Target, coenzyme PQQ synthesis protein D (PqqD) from Cyanobacteriota: MSLTTTISTNTTVVATPEQVSSDLAGESVILNLKTGMYFGLNEVGASIWNLLQQPRSVKDICDQILDQYEVESDQCEQDVLRLLNELVESDLIEIKDVATA

Starting binder, a nanobody: QVQLVESGGGLVQAGGSLRLSCVVSGSISRVLITGWYRQAPGKQRELVAAINAAGEAYYVDSVKGRFTISKDNAKKTVYLQMNSLKPEDTADYFCNLLRYSGYLEQVWGQGTQVTVSS

Here is the predicted structure of the unmutated complex.
Amino acid sequence: MSLTTTISTNTTVVATPEQVSSDLAGESVILNLKTGMYFGLNEVGASIWNLLQQPRSVKDICDQILDQYEVESDQCEQDVLRLLNELVESDLIEIKDVATA
Amino acid sequence: QVQLVESGGGLVQAGGSLRLSCVVSGSISRVLITGWYRQAPGKQRELVAAINAAGEAYYVDSVKGRFTISKDNAKKTVYLQMNSLKPEDTADYFCNLLRYSGYLEQVWGQGTQVTVSS
């Protein structure tokens, strides 16, 4: 059914096209158009989700979050990976092979 | 506290049109996404169309080009214009409102029946 994949810092991910999101007061909600289910994001999660509108490596996501928030590098990586795994489990992001344009 | 009242359903011949309305009554705060779902007998409820707070609309493939979701914020009303109706569109249609006030909450209407005869 769905692809279960281990996500590492070198993995590239991107939001699926089959979703609609809405922002309010720095937080976000995502509607999965295939399942009809919602996924809520706090402020940091919303920032990550905005980056995922284009293909991003986990490392790039972490670097950008570290620029915006005062958090330790290892903690940032752990939090980003945890969120990305949740998003994969909800079919909201996909693993993408990087293709040269 | 928040209630959704659908109207506009009914019996229509294939190829015809209907416009569904969903009026939101009661307190409205932090509405994020409003949508229309449908449920045919023996089937799971499925999303048909959704519109977010910014007014961006989305449709499932089976209704693209035939259905239009829109909203009138002043009237607290969400519409579904259904054109070129097919017998396969026969279902109960439900309005859904998603809001966030520290907790993600869905509110459902009681539904309005659409029957498309051939």

The site lies mostly on the target's strands, where V20, L24, V29, L31 and Y38 offer nonpolar surface and S21 and S22 offer hydrogen bonds. Numbering runs sequentially along each chain, not by an antibody scheme. All structures and effects on binding are computed, not measured. Each trial mutates the template, the best design so far.

Trial 1. Binder R30, in CDR1, grazes target L24, while L98, in CDR3, rests on target V29 and Y38. Does R30→Y/L98→W help or harm binding?

Result: It harms predicted binding, and the template stays. No reliable pose emerges. Tryptophan may crowd the interface, but the two mutations cannot be separated.

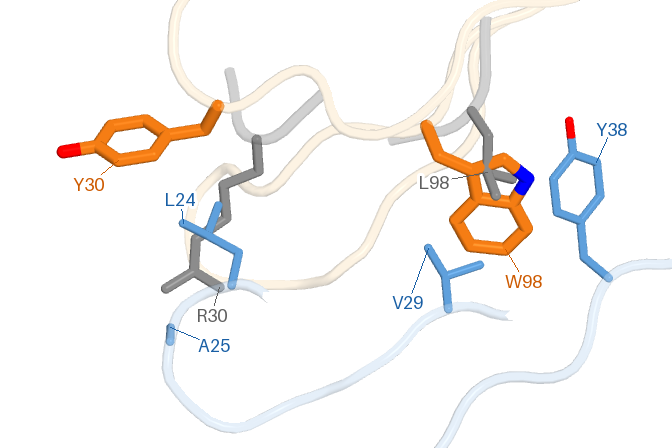
R30→Y/L98→W near target L24, A25, V29 and Y38, with old side chains gray, new ones orange and target residues blue. Dashes in these pictures mark polar contacts in a single prediction; only those that persist from model to model count as bonds in the text.

Trial 2. Binder L32, in CDR1, touches target L24 and V29, and its backbone hydrogen-bonds to S22. Could L32→Y give a tighter hold?

Result: No, the predicted hold stays similar, so the template stands. Tyrosine keeps those contacts and adds packing against target S22, to which binder A53 also gains a backbone hydrogen bond, without evident benefit.

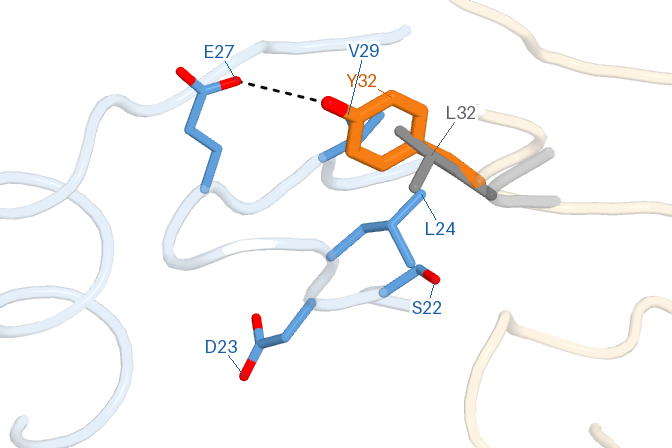
L32→Y beside target S22, D23, L24, E27 and V29.

Trial 3. Binder R30 only brushes target L24. Does R30→M do anything to binding?

Result: Not really, it is predicted to be neutral and is not kept. The pose is too uncertain to say what methionine touches.

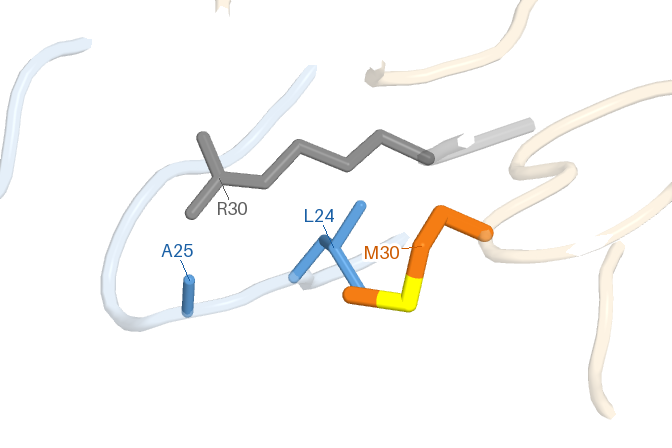
R30→M near target L24 and A25.

Trial 4. Binder N52, in CDR2, touches target V20 and hydrogen-bonds to the S21 backbone. In CDR3, Q106 lies against target Y38. Does N52→A/Q106→L help or harm?

Result: Neither, by prediction, and the template stays. Alanine gives up the hydrogen bond, leucine still meets target Y38, and binder L104 leaves target V29. Neither original amide seems essential here.

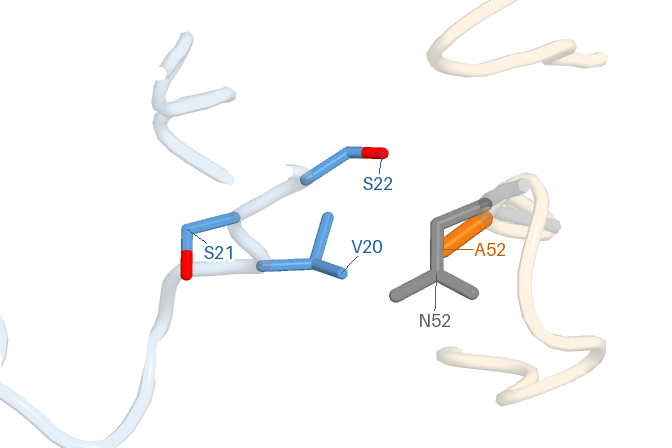
N52→A beside target V20, S21 and S22.

Trial 5. Binder L98 sits against target V29 and Y38. Could L98→Y tighten the hold?

Result: No, the modelled hold is similar, and leucine stays. Tyrosine reaches the same partners. Binder L32 and framework L47 gain packing against target S22 and G36 respectively, while binder L104 loses target V29, so the changes may cancel.

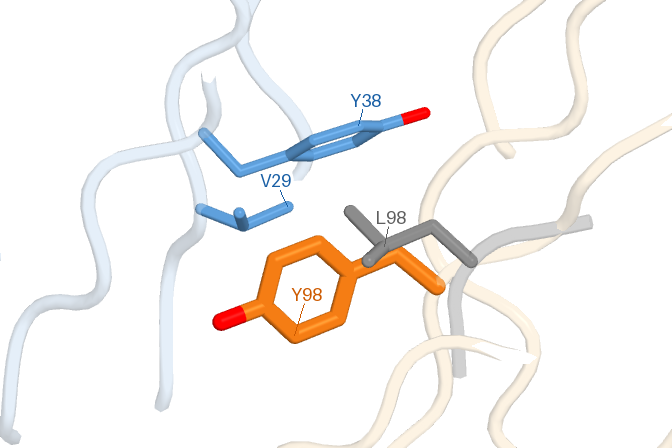
L98→Y beside target V29 and Y38.

Trial 6. Binder I33, in CDR1, nestles among target S22, L31 and Y38. Does I33→K affect binding at all?

Result: Yes, it weakens predicted binding and is dropped. There is no dependable pose, but burying a charge among largely nonpolar neighbours is a likely cost.

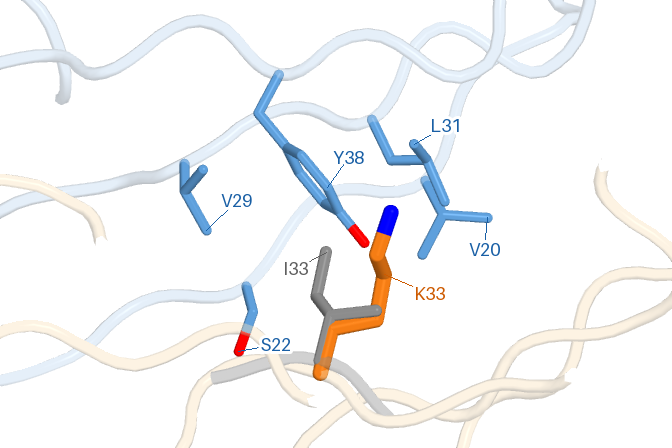
I33→K, laid onto the template's pose, with target V20, S22, V29, L31 and Y38.

Trial 7. Binder L32 contacts target S22, L24 and V29, and L104, in CDR3, also meets that valine. Does L32→I/L104→M help or harm?

Result: Neither, in the prediction, so the template stands. Isoleucine keeps the nonpolar contacts, but the hydrogen bonds from binder positions 32 and 52 disappear. Methionine shifts to target L24 and binder L47 reaches target G36, perhaps compensating.

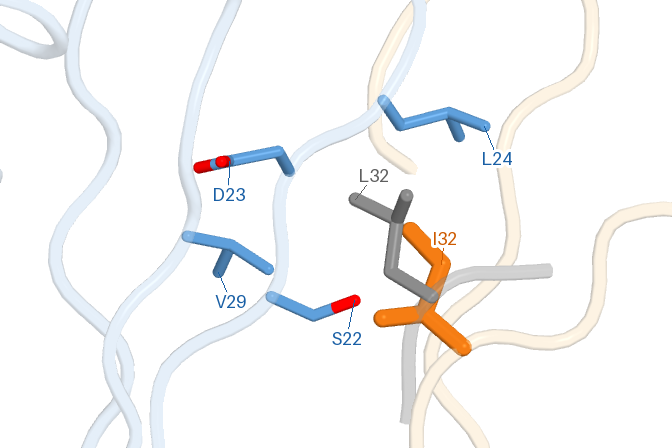
L32→I beside target S22, D23, L24 and V29.

Trial 8. Binder Y58, in CDR2, leans on target V20 and L33. Could Y58→F give a tighter hold?

Result: No, the expected hold is much the same, and tyrosine stays. Phenylalanine keeps both contacts, suggesting that the hydroxyl contributes little.

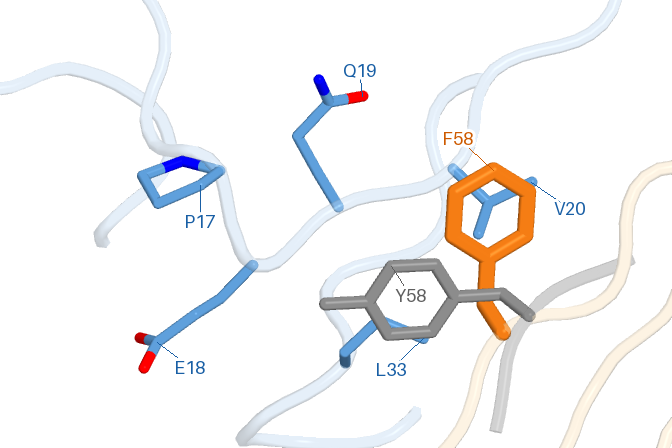
Y58→F near target P17, E18, Q19, V20 and L33.

Trial 9. Binder L32 covers target L24 and V29 and bonds through its backbone to S22. Does L32→I alone do anything to binding?

Result: Not really, it is computed to be neutral and is not kept. The packing survives, but binder positions 32, 52 and 96 lose their hydrogen bonds to target S22, S21 and Y38. The contacts do not explain why this costs so little.

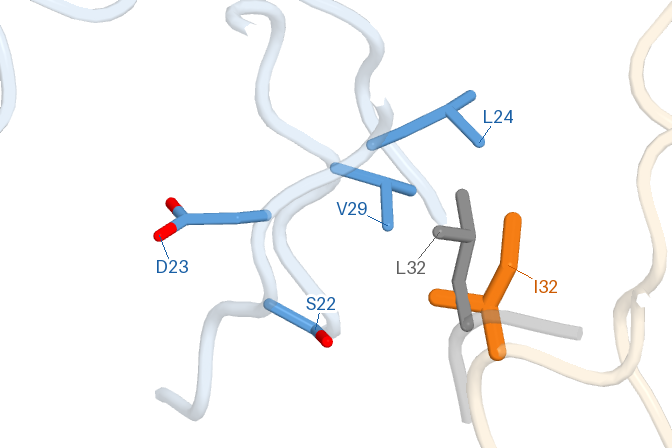
L32→I with target S22, D23, L24 and V29.

Trial 10. Binder A50, in CDR2, just reaches target L31. Does A50→T help or harm?

Result: It harms predicted binding, so alanine stays. No trustworthy pose is available, though a larger, polar side chain may fit poorly beside the target's leucine.

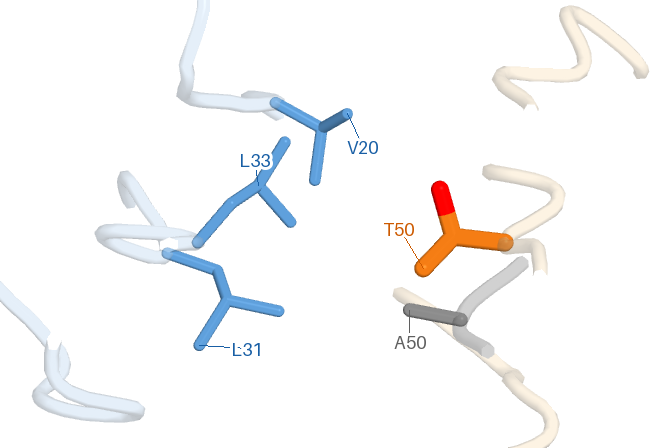
A50→T near target V20, L31 and L33.

Trial 11. Binder L98 presses against target V29 and Y38. Could L98→A give a tighter hold?

Result: Yes, a far tighter predicted hold, and this becomes the template. Alanine touches only target Y38, yet binder L32 gains packing against target S22 and D23, and binder L47 against target G36. A very small residue probably lets the surfaces settle together in a way that neither leucine nor the aromatics allow.

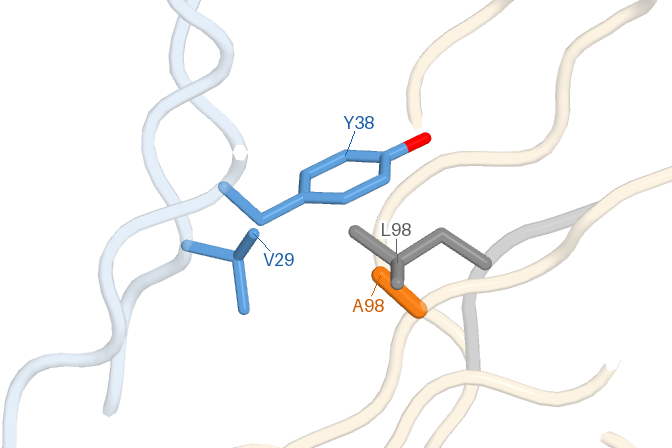
L98→A beside target V29 and Y38.

Trial 12. Binder I33 now touches target S22, V29, L31 and Y38. Does I33→F change binding at all?

Result: Yes, it greatly strengthens predicted binding and joins A98 in the template. The ring keeps those partners and extends to target V20 and S21. Binder N52 gains contact with target S22, while binder N96 loses its hydrogen bond to target Y38. Fuller packing probably outweighs that loss.

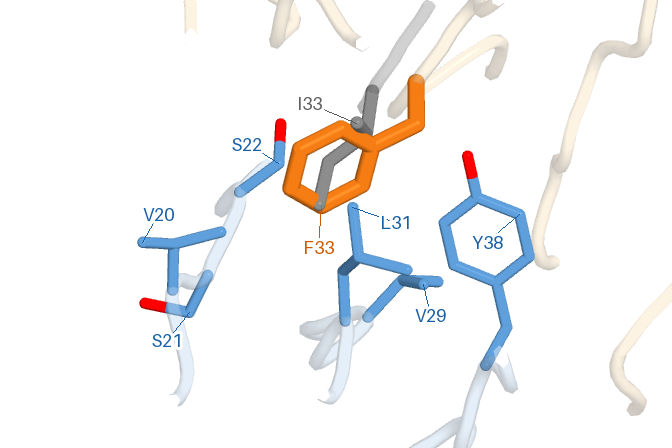
I33→F among target V20, S21, S22, V29, L31 and Y38.

Trial 13. Binder L104 lies against target V29 and Y38, and binder Q106 against the same tyrosine. Does L104→M/Q106→Y help or harm?

Result: It harms modelled binding, and both mutations are dropped. Methionine adds target F39 and G40, the new tyrosine hydrogen-bonds to the target's Y38 backbone, and binder Y100 reaches target V29. These gains do not explain the decline, and neither mutation can be singled out.

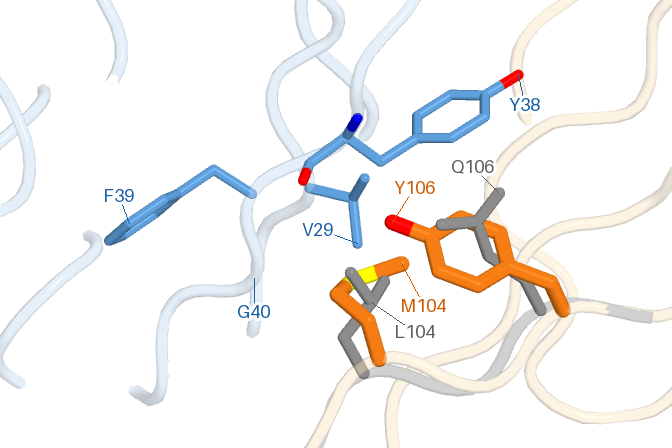
L104→M/Q106→Y near target V29, Y38, F39 and G40.

Trial 14. Binder F33 spans target V20, S21, S22, V29, L31 and Y38. Could F33→L tighten the hold?

Result: No, the predicted hold is far looser, so phenylalanine stays. Leucine no longer reaches target V20, S21 or L31, and binder N52 loses its contacts with target S21 and S22. Being nonpolar is apparently not enough without the breadth of a ring.

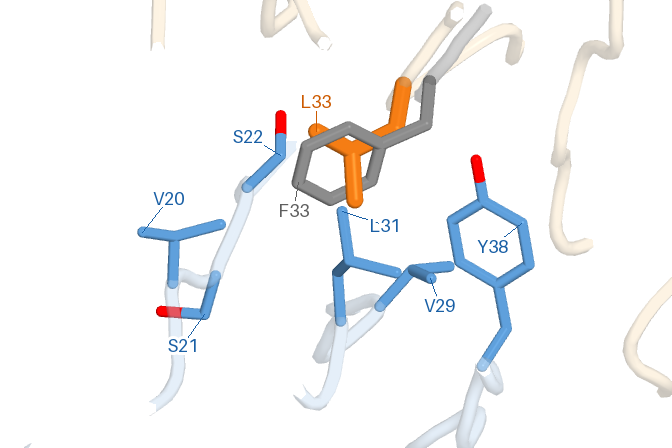
F33→L among target V20, S21, S22, V29, L31 and Y38.

Trial 15. Binder F33 bridges the target's V20–S22 stretch and V29, L31 and Y38. Does F33→W do anything to binding?

Result: Not really, the prediction is neutral and the template stands. Tryptophan keeps every partner and adds a hydrogen bond to the backbone of target V29, a residue that binder Y100 now also touches. Either ring seems to fill the space adequately.

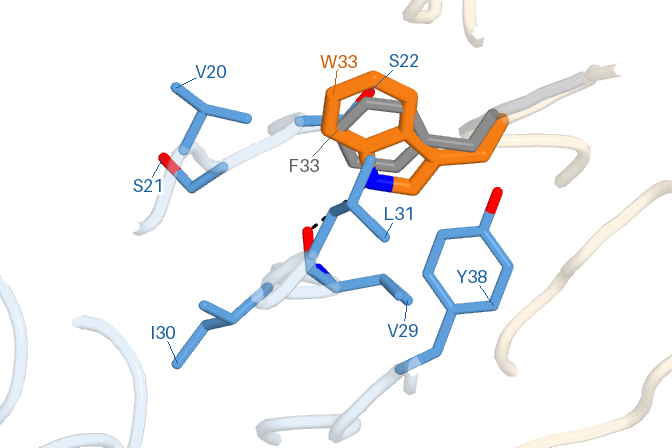
F33→W among target V20, S21, S22, V29, I30, L31 and Y38.

Trial 16. Binder N52 bonds to the target's S21 backbone and touches S22. In CDR3, Y100 lies along target E27, G40, L41 and N42, hydrogen-bonding to the N42 backbone. Does N52→S/Y100→H help or harm?

Result: Neither, as computed, and the template stays. Both hydrogen bonds go, and serine only skims target S22. Histidine contacts target V29, G40 and L41. It and the backbone of binder G102 both bond to target E27, which may offset the losses.

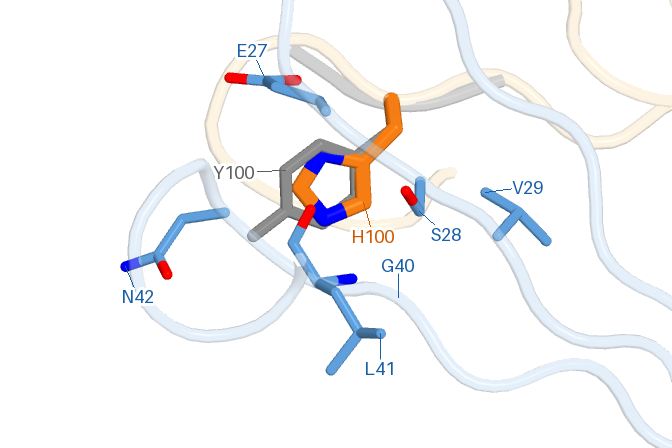
Y100→H near target E27, S28, V29, G40, L41 and N42.

Trial 17. Binder L32 touches target S22, D23, L24, S28 and V29. Its backbone and that of A53, in CDR2, hydrogen-bond to target S22. Could L32→Y/A53→V give a tighter hold?

Result: Yes, the predicted hold is tighter, and both mutations are kept. The backbone bonds persist, tyrosine reaches target E27 and hydrogen-bonds to the L24 backbone, and binder Y100 meets target V29. Tyrosine's reach may help, but it is neutral alone in the starting design and valine is never tried alone, so the credit belongs to the pair.

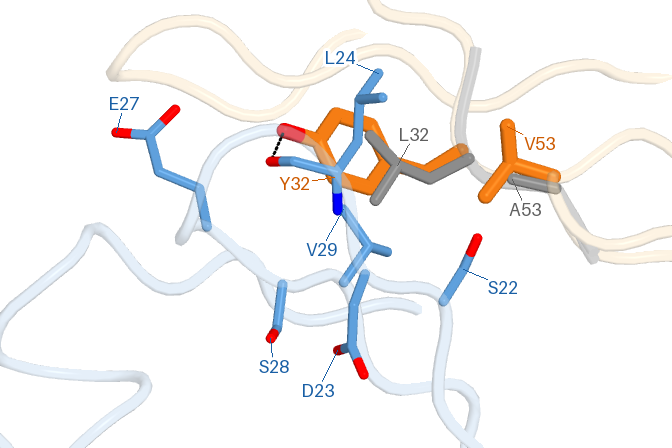
L32→Y/A53→V beside target S22, D23, L24, E27, S28 and V29.

The best design carries L32→Y/I33→F/A53→V/L98→A and is predicted to bind far better than the start, with a confidently modelled interface.

Final sequence: QVQLVESGGGLVQAGGSLRLSCVVSGSISRVYFTGWYRQAPGKQRELVAAINVAGEAYYVDSVKGRFTISKDNAKKTVYLQMNSLKPEDTADYFCNLARYSGYLEQVWGQGTQVTVSS

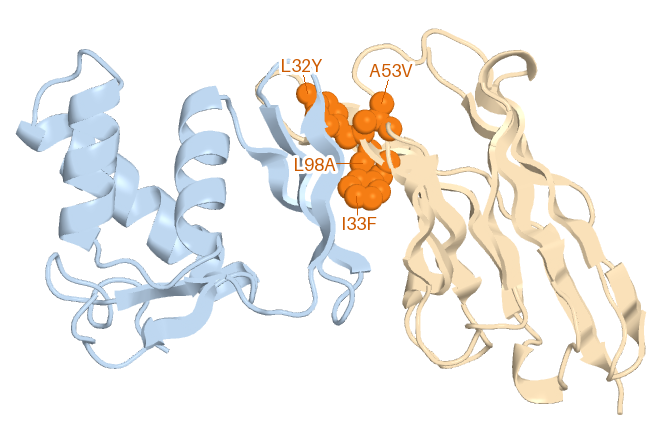
The whole final complex, with the target pale blue, the binder pale orange and side chains that differ from the start as orange spheres.

Against this target, the predictions chiefly favor a small side chain at binder position 98, facing target Y38, and an aromatic one at binder position 33, spanning the patch around target V20, V29, L31 and Y38. Phenylalanine and tryptophan serve about equally there. With A98 and F33 in place, the predictions also favor binder Y32 and V53 together, both anchored by their backbones to target S22.

Around this core, binder L47, Y58, Y100, L104 and Q106 supply packing, framework Y37 hydrogen-bonds to the target's G36 backbone, and binder R30 forms a salt bridge with target E27. On the binder, the predictions disfavor lysine or leucine at 33, threonine at 50, and the pairs R30→Y/L98→W and L104→M/Q106→Y. They appear to reward a close fit at the centre more reliably than added contacts around it.